Interviewer: What chemical problem does this site pose?

Designer: The target, the energy transducer TonB from Methylococcaceae, sets an exposed phenylalanine and small alanines among arginines, lysine and glutamate. A binder has to cover the greasy part while accommodating the charges around it. Nothing is measured in a lab: the structures and the effect of each change are computer predictions.

Interviewer: The target sequence is: MSRVEPRYPFRAAARGIEGWVEIDITVSPAGTVSDARVVDASPEGIFDRAALEAIRQWRFKPAFRDGRAVEQQATQIVRFRLKKRR

The starting nanobody is: QVQLQESGGGLVQAGGSLRLSCAASGRTFSITTMGWFRQAPGKEREFVAAIALSGGDTNYADSVKGRFTISRDNAKNTVYLQMNSLKPEDTAVYYCAALTAEEGGTFQLYWGQGTQVTVSS

Here is the predicted structure of the unmutated complex.
């Protein structure tokens, strides 16, 4: 599994805003993300685009059924965290 | 880990121009975005402009669109803010900021010391 780091929205970082985006994805038999849809987010509308841009570049281990790679559905949470010790 | 040094502030008459510079040093390879905020006395700090260092996408506050341009020189780890058609309401301390991607999937925002811009009528 390979994950691309999302681009943290600059204005959100400046205000100390952290959050997450819950995304339903379709993973192709090749392990690529063939579809992605935001199903929940906190806060709404702040991190959605960044999360989608990142997750579409993620790569997953293929799922197998009867020895053949198959499409799979999954839910992922993309998190936006700031270093608190500063 | 990242230090930011602004320069280029000063006193200018309305309608004039200034160019701010922000030089980054330290762990500059981790910087994903640089930009500018400003703060006038008694007001909250507000966003001015940002540039993504991957791809070069820019974003501006509505109050400065068409007058300010952000640009970068990756060879020097420096971003610039060209400020044209300056107005008295642009008077503020201008802060450079840099956002870094940290280990463990976290991010950190660094701030410069600020440079004063004063626009007289």
């Amino acid at each position: 599994m390979s994950r691309v780091e999302p681009r943290y929205p600059f204005r959100a970082a400046a205000r100390g805003i952290e959050g997450w985006v819950e995304i339903d994805i379709t993973v192709s038999p090749a392990g690529t993300v063939s579809d992605a849809r935001v199903v929940d987010a906190s806060p709404e509308g702040i991190f959605d685009r960044a999360a989608l841009e990142a997750i579409r570049q993620w790569r997953f281990k293929p799922a197998f059924r009867d020895g053949r790679a198959v499409e799979q559905q999954a839910t992922q949470i993309v998190r936006f965290r700031l270093k608190k010790r500063r | 880990q990242v230090q930011l040094q602004e320069s280029g502030g000063g006193l200018v008459q309305a309608g004039g121009s200034l160019r701010l510079s922000c030089a980054a040093s330290g762990r500059t390879f981790s910087i994903t975005t640089m930009g500018w905020f400003r703060q006038a006395p008694g007001k909250e700090r507000e966003f001015v402009a940002a540039i993504a260092l991957s791809g070069g996408d820019t974003n501006y506050a509505d109050s400065v669109k068409g007058r300010f341009t952000i640009s970068r020189d990756n060879a020097k780890n420096t971003v610039y803010l060209q400020m044209n058609s300056l107005k008295p309401e642009d008077t503020a301390v201008y802060y450079c900021a840099a956002l870094t991607a940290e280990e463990g999937g976290t991010f950190q925002l660094y701030w410069g010391q600020g440079t004063q811009v004063t626009v007289s009528s």

Numbering runs sequentially along each chain. How do they meet?

Designer: Binder T33, F37, F47, A50, A97, L99 and L109 surround the target's helical F10. In CDR3, binder F107 rests against target Y8 and forms backbone hydrogen bonds with target R81 and K83.

Interviewer: What do the CDR3 mutations A101->Y and E102->I do?

Designer: The mutant ranks higher and becomes the working design. Y101 reaches target E5, where alanine had no steady contact. I102 gives up the salt bridge to target K83 but still lies against it, and binder G105 gains a backbone hydrogen bond with target R81. The added packing may outweigh the lost charge pair.

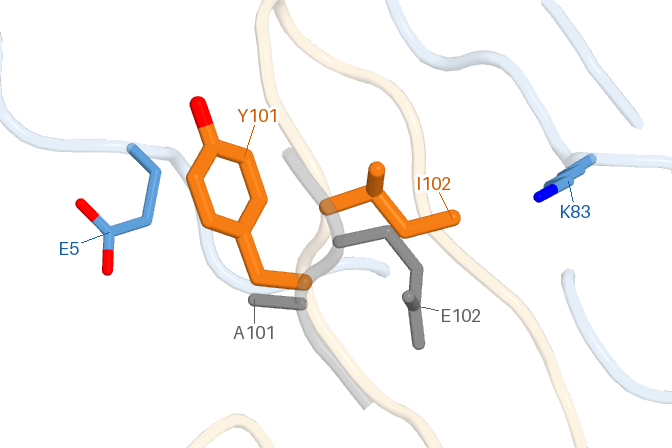
E102->I and A101->Y near target E5 and K83, with old side chains gray, new ones orange and target residues blue. The close-ups each come from a single predicted structure, whose polar contacts are dashed; the text counts only contacts that most of the models share.

Interviewer: And A97->T, Y101->S and F107->M, all in CDR3?

Designer: That ranks far lower. T97 hardly reaches target F10, S101 lets go of target E5, and G105 loses its new bond. M107 keeps the main contacts of phenylalanine, though a flexible chain may cover target Y8 less well than a ring.

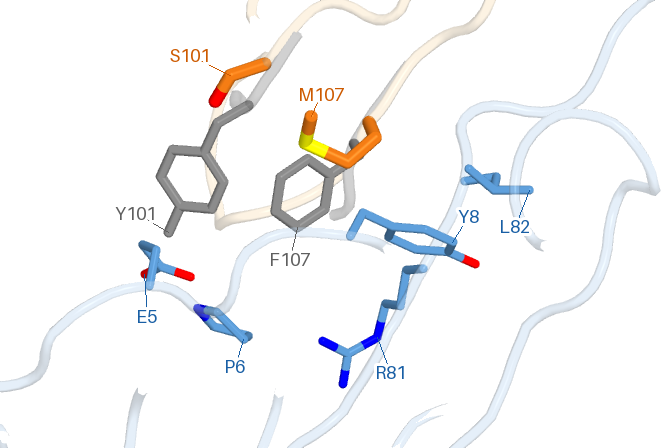
F107->M and Y101->S, with target E5, Y8 and R81.

Interviewer: What about Y101->W with F107->L?

Designer: It also ranks far lower. The larger W101 only grazes target E5, and the G105 bond goes again. L107 still meets target Y8, so being greasy and in contact may not be enough there.

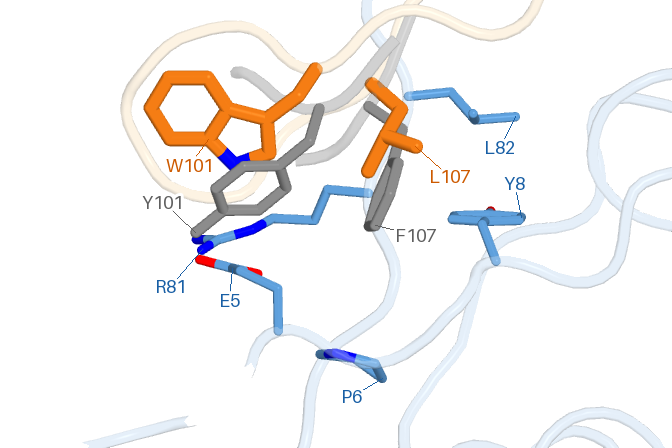
F107->L and Y101->W beside target E5, Y8 and R81.

Interviewer: Suppose the loop takes Y101->R, T106->Q and F107->W.

Designer: The ranking is about level, so the working design stays. R101 forms a salt bridge with target E5, Q106 hydrogen-bonds to the backbone of target L82, and W107 covers target P6 as well as Y8. The G105 bond is lost here too, which suggests that its loss alone does not explain the earlier drops.

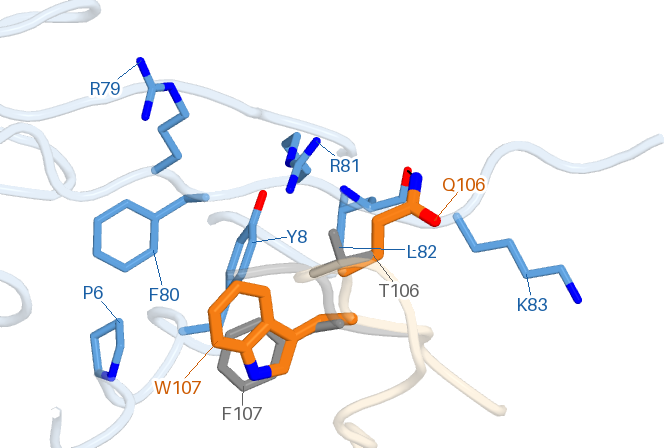
F107->W and T106->Q, with target P6, Y8, R81 and L82.

Interviewer: How does G35->L in CDR1 fare with Y101->T and I102->L?

Designer: Far lower. The model cannot place this binder reliably, so there are no new contacts to read. G35 sits at the edge of target F10, and leucine might crowd the space that ring needs.

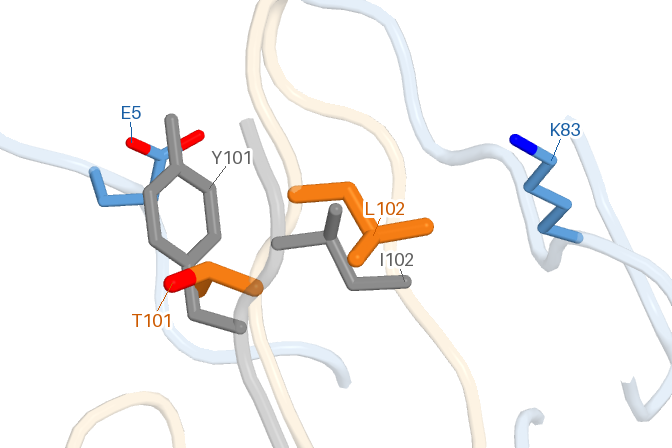
I102->L and Y101->T, with target E5 and K83.

Interviewer: Take G105->K, F107->M and Q108->Y in CDR3.

Designer: This mutant ranks far lower. K105 gains a salt bridge to target E5, but the backbone bond from 105 to target R81 disappears, as does binder Y101's contact with E5. Y108 lies against target K83 as glutamine did. Losing the ring at 107 is again a suspect.

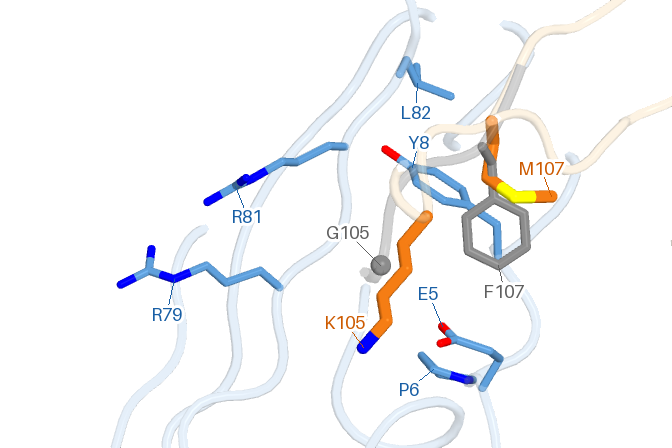
F107->M and G105->K near target E5, Y8 and R81.

Interviewer: What happens with G105->W, T106->D and Y110->W, in the same loop?

Designer: They rank lower. W105 spreads over target R3 through P6 and W58, and D106 pairs with target R81, while W110 loses tyrosine's faint touch on target R85. The backbone bond at 105 is gone. Glycine may allow a loop shape that the extra contacts cannot make up for.

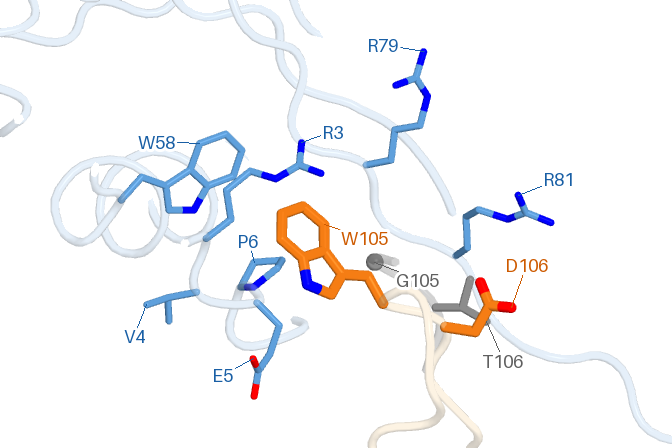
G105->W and T106->D, with target R3, E5, W58 and R81.

Interviewer: And Y101->R, G105->R and Y110->D?

Designer: That combination ranks lower too. R101 stays against target E5, and R105 forms a salt bridge with it, but R105 also approaches the like-charged target R3 and lacks glycine's backbone bond. D110 makes no steady contact. Reaching E5 from 105 may bring repulsion along with attraction.

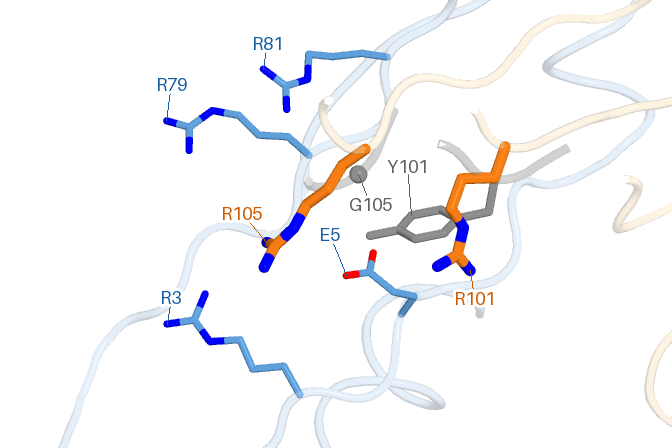
G105->R and Y101->R among target R3, E5 and R81.

Interviewer: What of G35->M, with L99->F and G104->E in CDR3?

Designer: The mutant ranks far lower, with no dependable binding arrangement predicted. In the working design, L99 fits against target Y8, F10 and A13, and G104's backbone bonds to target R81. Enlarging both 35 and 99 could overfill the space around F10, but that is an inference.

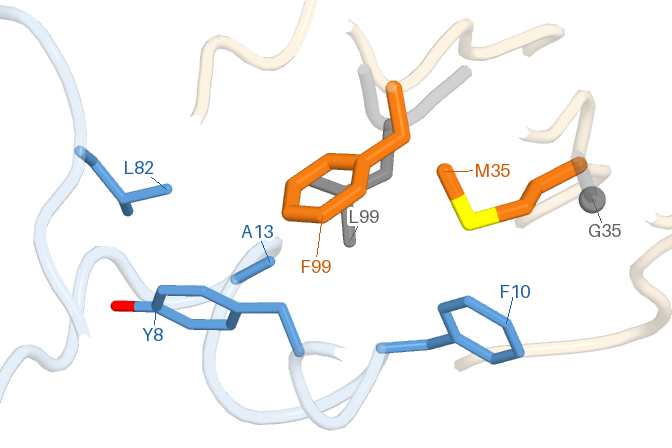
L99->F and G35->M, with target Y8, F10 and A13.

Interviewer: How about the CDR3 mutations L99->M, E103->R and F107->Y?

Designer: They rank higher, and all three enter the working design. Y107 keeps the ring against target Y8 and adds a hydrogen bond to the backbone of target P6, a natural job for its hydroxyl. M99 holds target Y8 and F10 but drops A13, and 103 has no steady contact before or after. Binder A52 also settles against target R7. Tyrosine is the likeliest contributor, though it is not isolated.

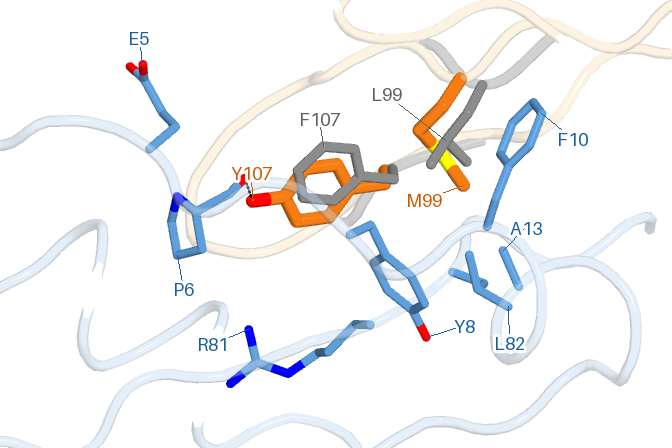
F107->Y and L99->M beside target P6, Y8, F10 and A13.

Interviewer: Consider N59->E in CDR2, with A98->L and Y107->K in CDR3.

Designer: The result ranks far lower, despite salt bridges from E59 to target R11 and from K107 to target E5. L98, like alanine, scarcely meets target F10. Lysine gives up the ring and the bond to target P6, and G105 loses its bond to target R81. Charge pairs seem a poor substitute.

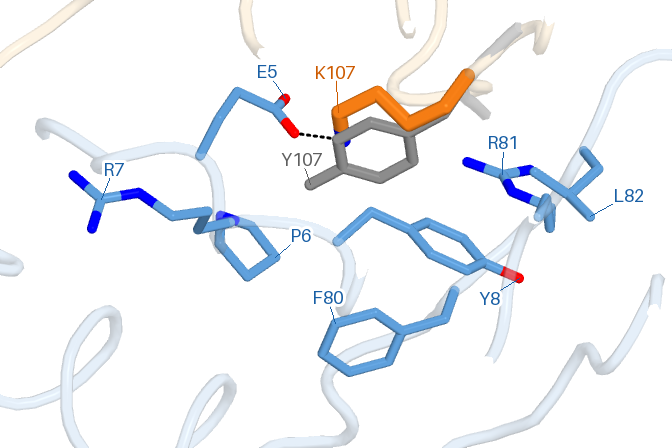
Y107->K, with target E5, P6 and Y8.

Interviewer: Where does S54->K in CDR2 land with Y101->M?

Designer: Lower. K54's backbone bonds to target R7, which serine only brushed, and M101 still contacts target E5. Binder G104 loses its bond to target R81. These small exchanges do not clearly explain the drop.

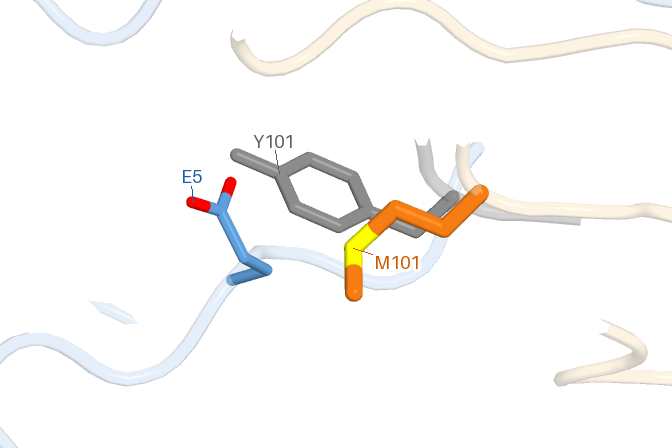
Y101->M next to target E5.

Interviewer: And T33->E in CDR1, with T106->Y and Y107->L?

Designer: That mutant ranks far lower. E33 gains a salt bridge to target R7, and Y106 stretches along target R81 to K83. But L107 cannot bond to target P6, binder F47 leaves target F10, and A52 and G104 lose their contacts. A charge beside F10 may hurt, as may another nonaromatic 107.

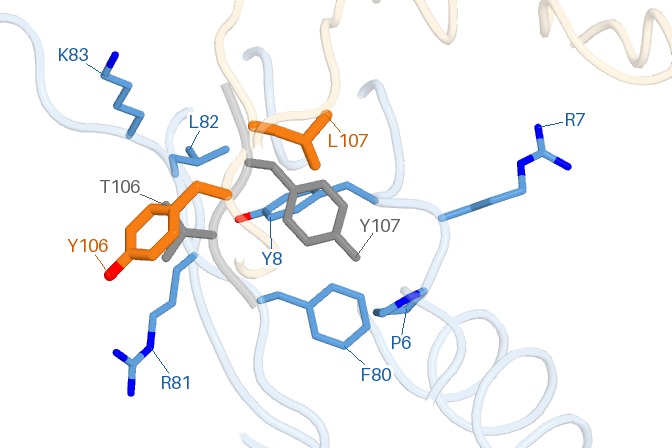
Y107->L and T106->Y, with target P6, Y8 and R81 to K83.

Interviewer: What comes of A52->I in CDR2, with M99->L and G104->P?

Designer: This one ranks higher and becomes the working design. I52 offers a larger greasy surface to target R7, and L99 keeps target Y8 and F10. P104 surrenders the bond to target R81, and T106 leaves target K83, but binder G105 and Y107 now both hydrogen-bond to target E5. Proline may hold the loop in a shape that favors those bonds.

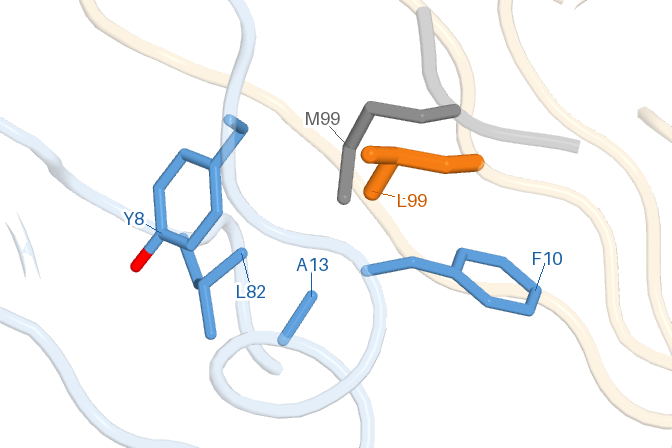
M99->L beside target Y8, F10 and A13.

Interviewer: What do T100->V and Q108->E do in CDR3?

Designer: The ranking hardly moves, and neither is kept. Position 100 has no steady contact either way. E108 adds target R85 to its contact with K83 without forming a salt bridge, while binder L109 slips off target A13.

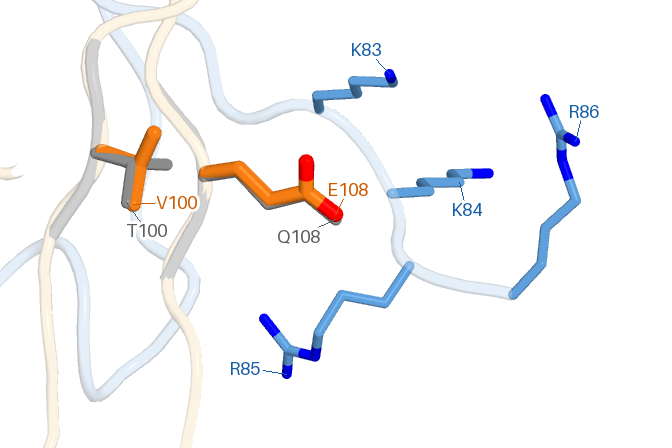
Q108->E and T100->V near target K83 and R85.

Interviewer: And I52->A, Y101->A and Y107->F, which restore starting residues?

Designer: Together they rank lower. A52 still touches target R7, and binder S54 regains a bond to it, but A101 loses target E5. F107 keeps target Y8 yet has no hydroxyl for target E5 or P6. That supports the three replaced residues as a group.

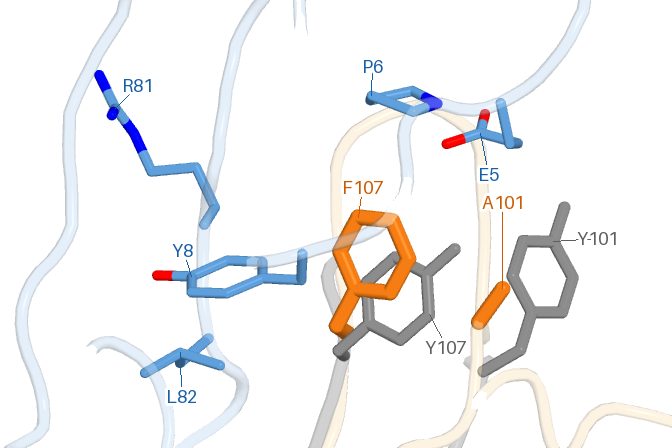
Y107->F and Y101->A, with target E5, P6 and Y8.

Interviewer: What about G35->N, Y101->K and Y110->V?

Designer: The mutant ranks far lower, and the binder shifts on the target. N35 grazes target A14 rather than F10, K101 has no steady partner, and V110 just reaches target R85. Binder T33 and F37 lose F10, while I52 moves onto it. A side chain at 35 may push that ring out of place, which would fit the leucine and methionine mutants too.

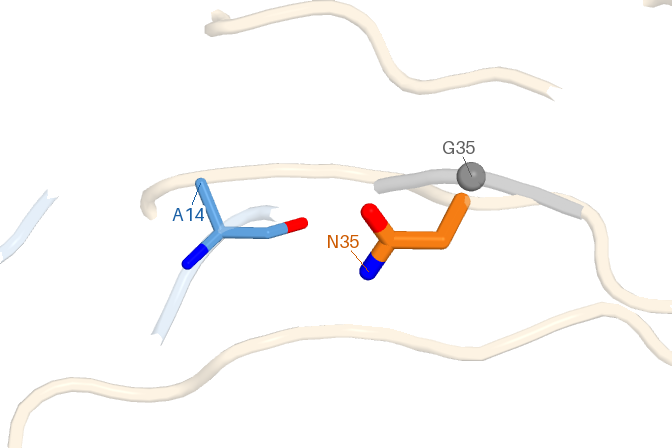
G35->N near target A14, with the old binder laid onto the new pose.

Interviewer: Which design ranks highest overall?

Designer: The working design carrying A52->I, A101->Y, E102->I, E103->R, G104->P and F107->Y. It ranks far higher than the start, with a confidently predicted interface.

Its sequence is: QVQLQESGGGLVQAGGSLRLSCAASGRTFSITTMGWFRQAPGKEREFVAAIILSGGDTNYADSVKGRFTISRDNAKNTVYLQMNSLKPEDTAVYYCAALTYIRPGTYQLYWGQGTQVTVSS

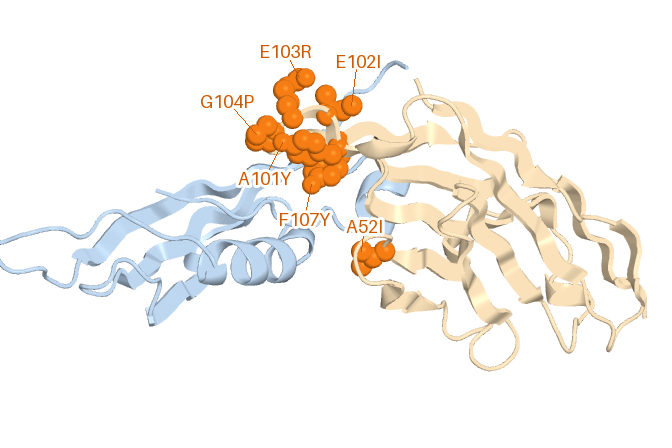
The final complex, with the target pale blue, the binder pale orange and side chains that differ from the start as orange spheres.

Interviewer: So what does this target want from a binder?

Designer: The predictions favor a largely nonpolar pocket for target F10 and A14, built from binder T33, F37, F47, A50, A97, L99, L109 and W111, with glycine at 35 leaving room. They favor an aromatic 107 against target Y8, its backbone paired with target R81 and K83, preferably tyrosine, whose hydroxyl can reach target E5 and P6. Around that, they favor Y101 against target E5, I52 against target R7, and proline at 104 followed by glycine at 105.

Most mutations come in groups, so individual credit is uncertain. Still, every mutant with a side chain at 35 or 105, or without a ring at 107, ranks lower, and those are the changes to avoid. Avoid trading fit for charge as well: no mutant that adds a salt bridge ranks higher.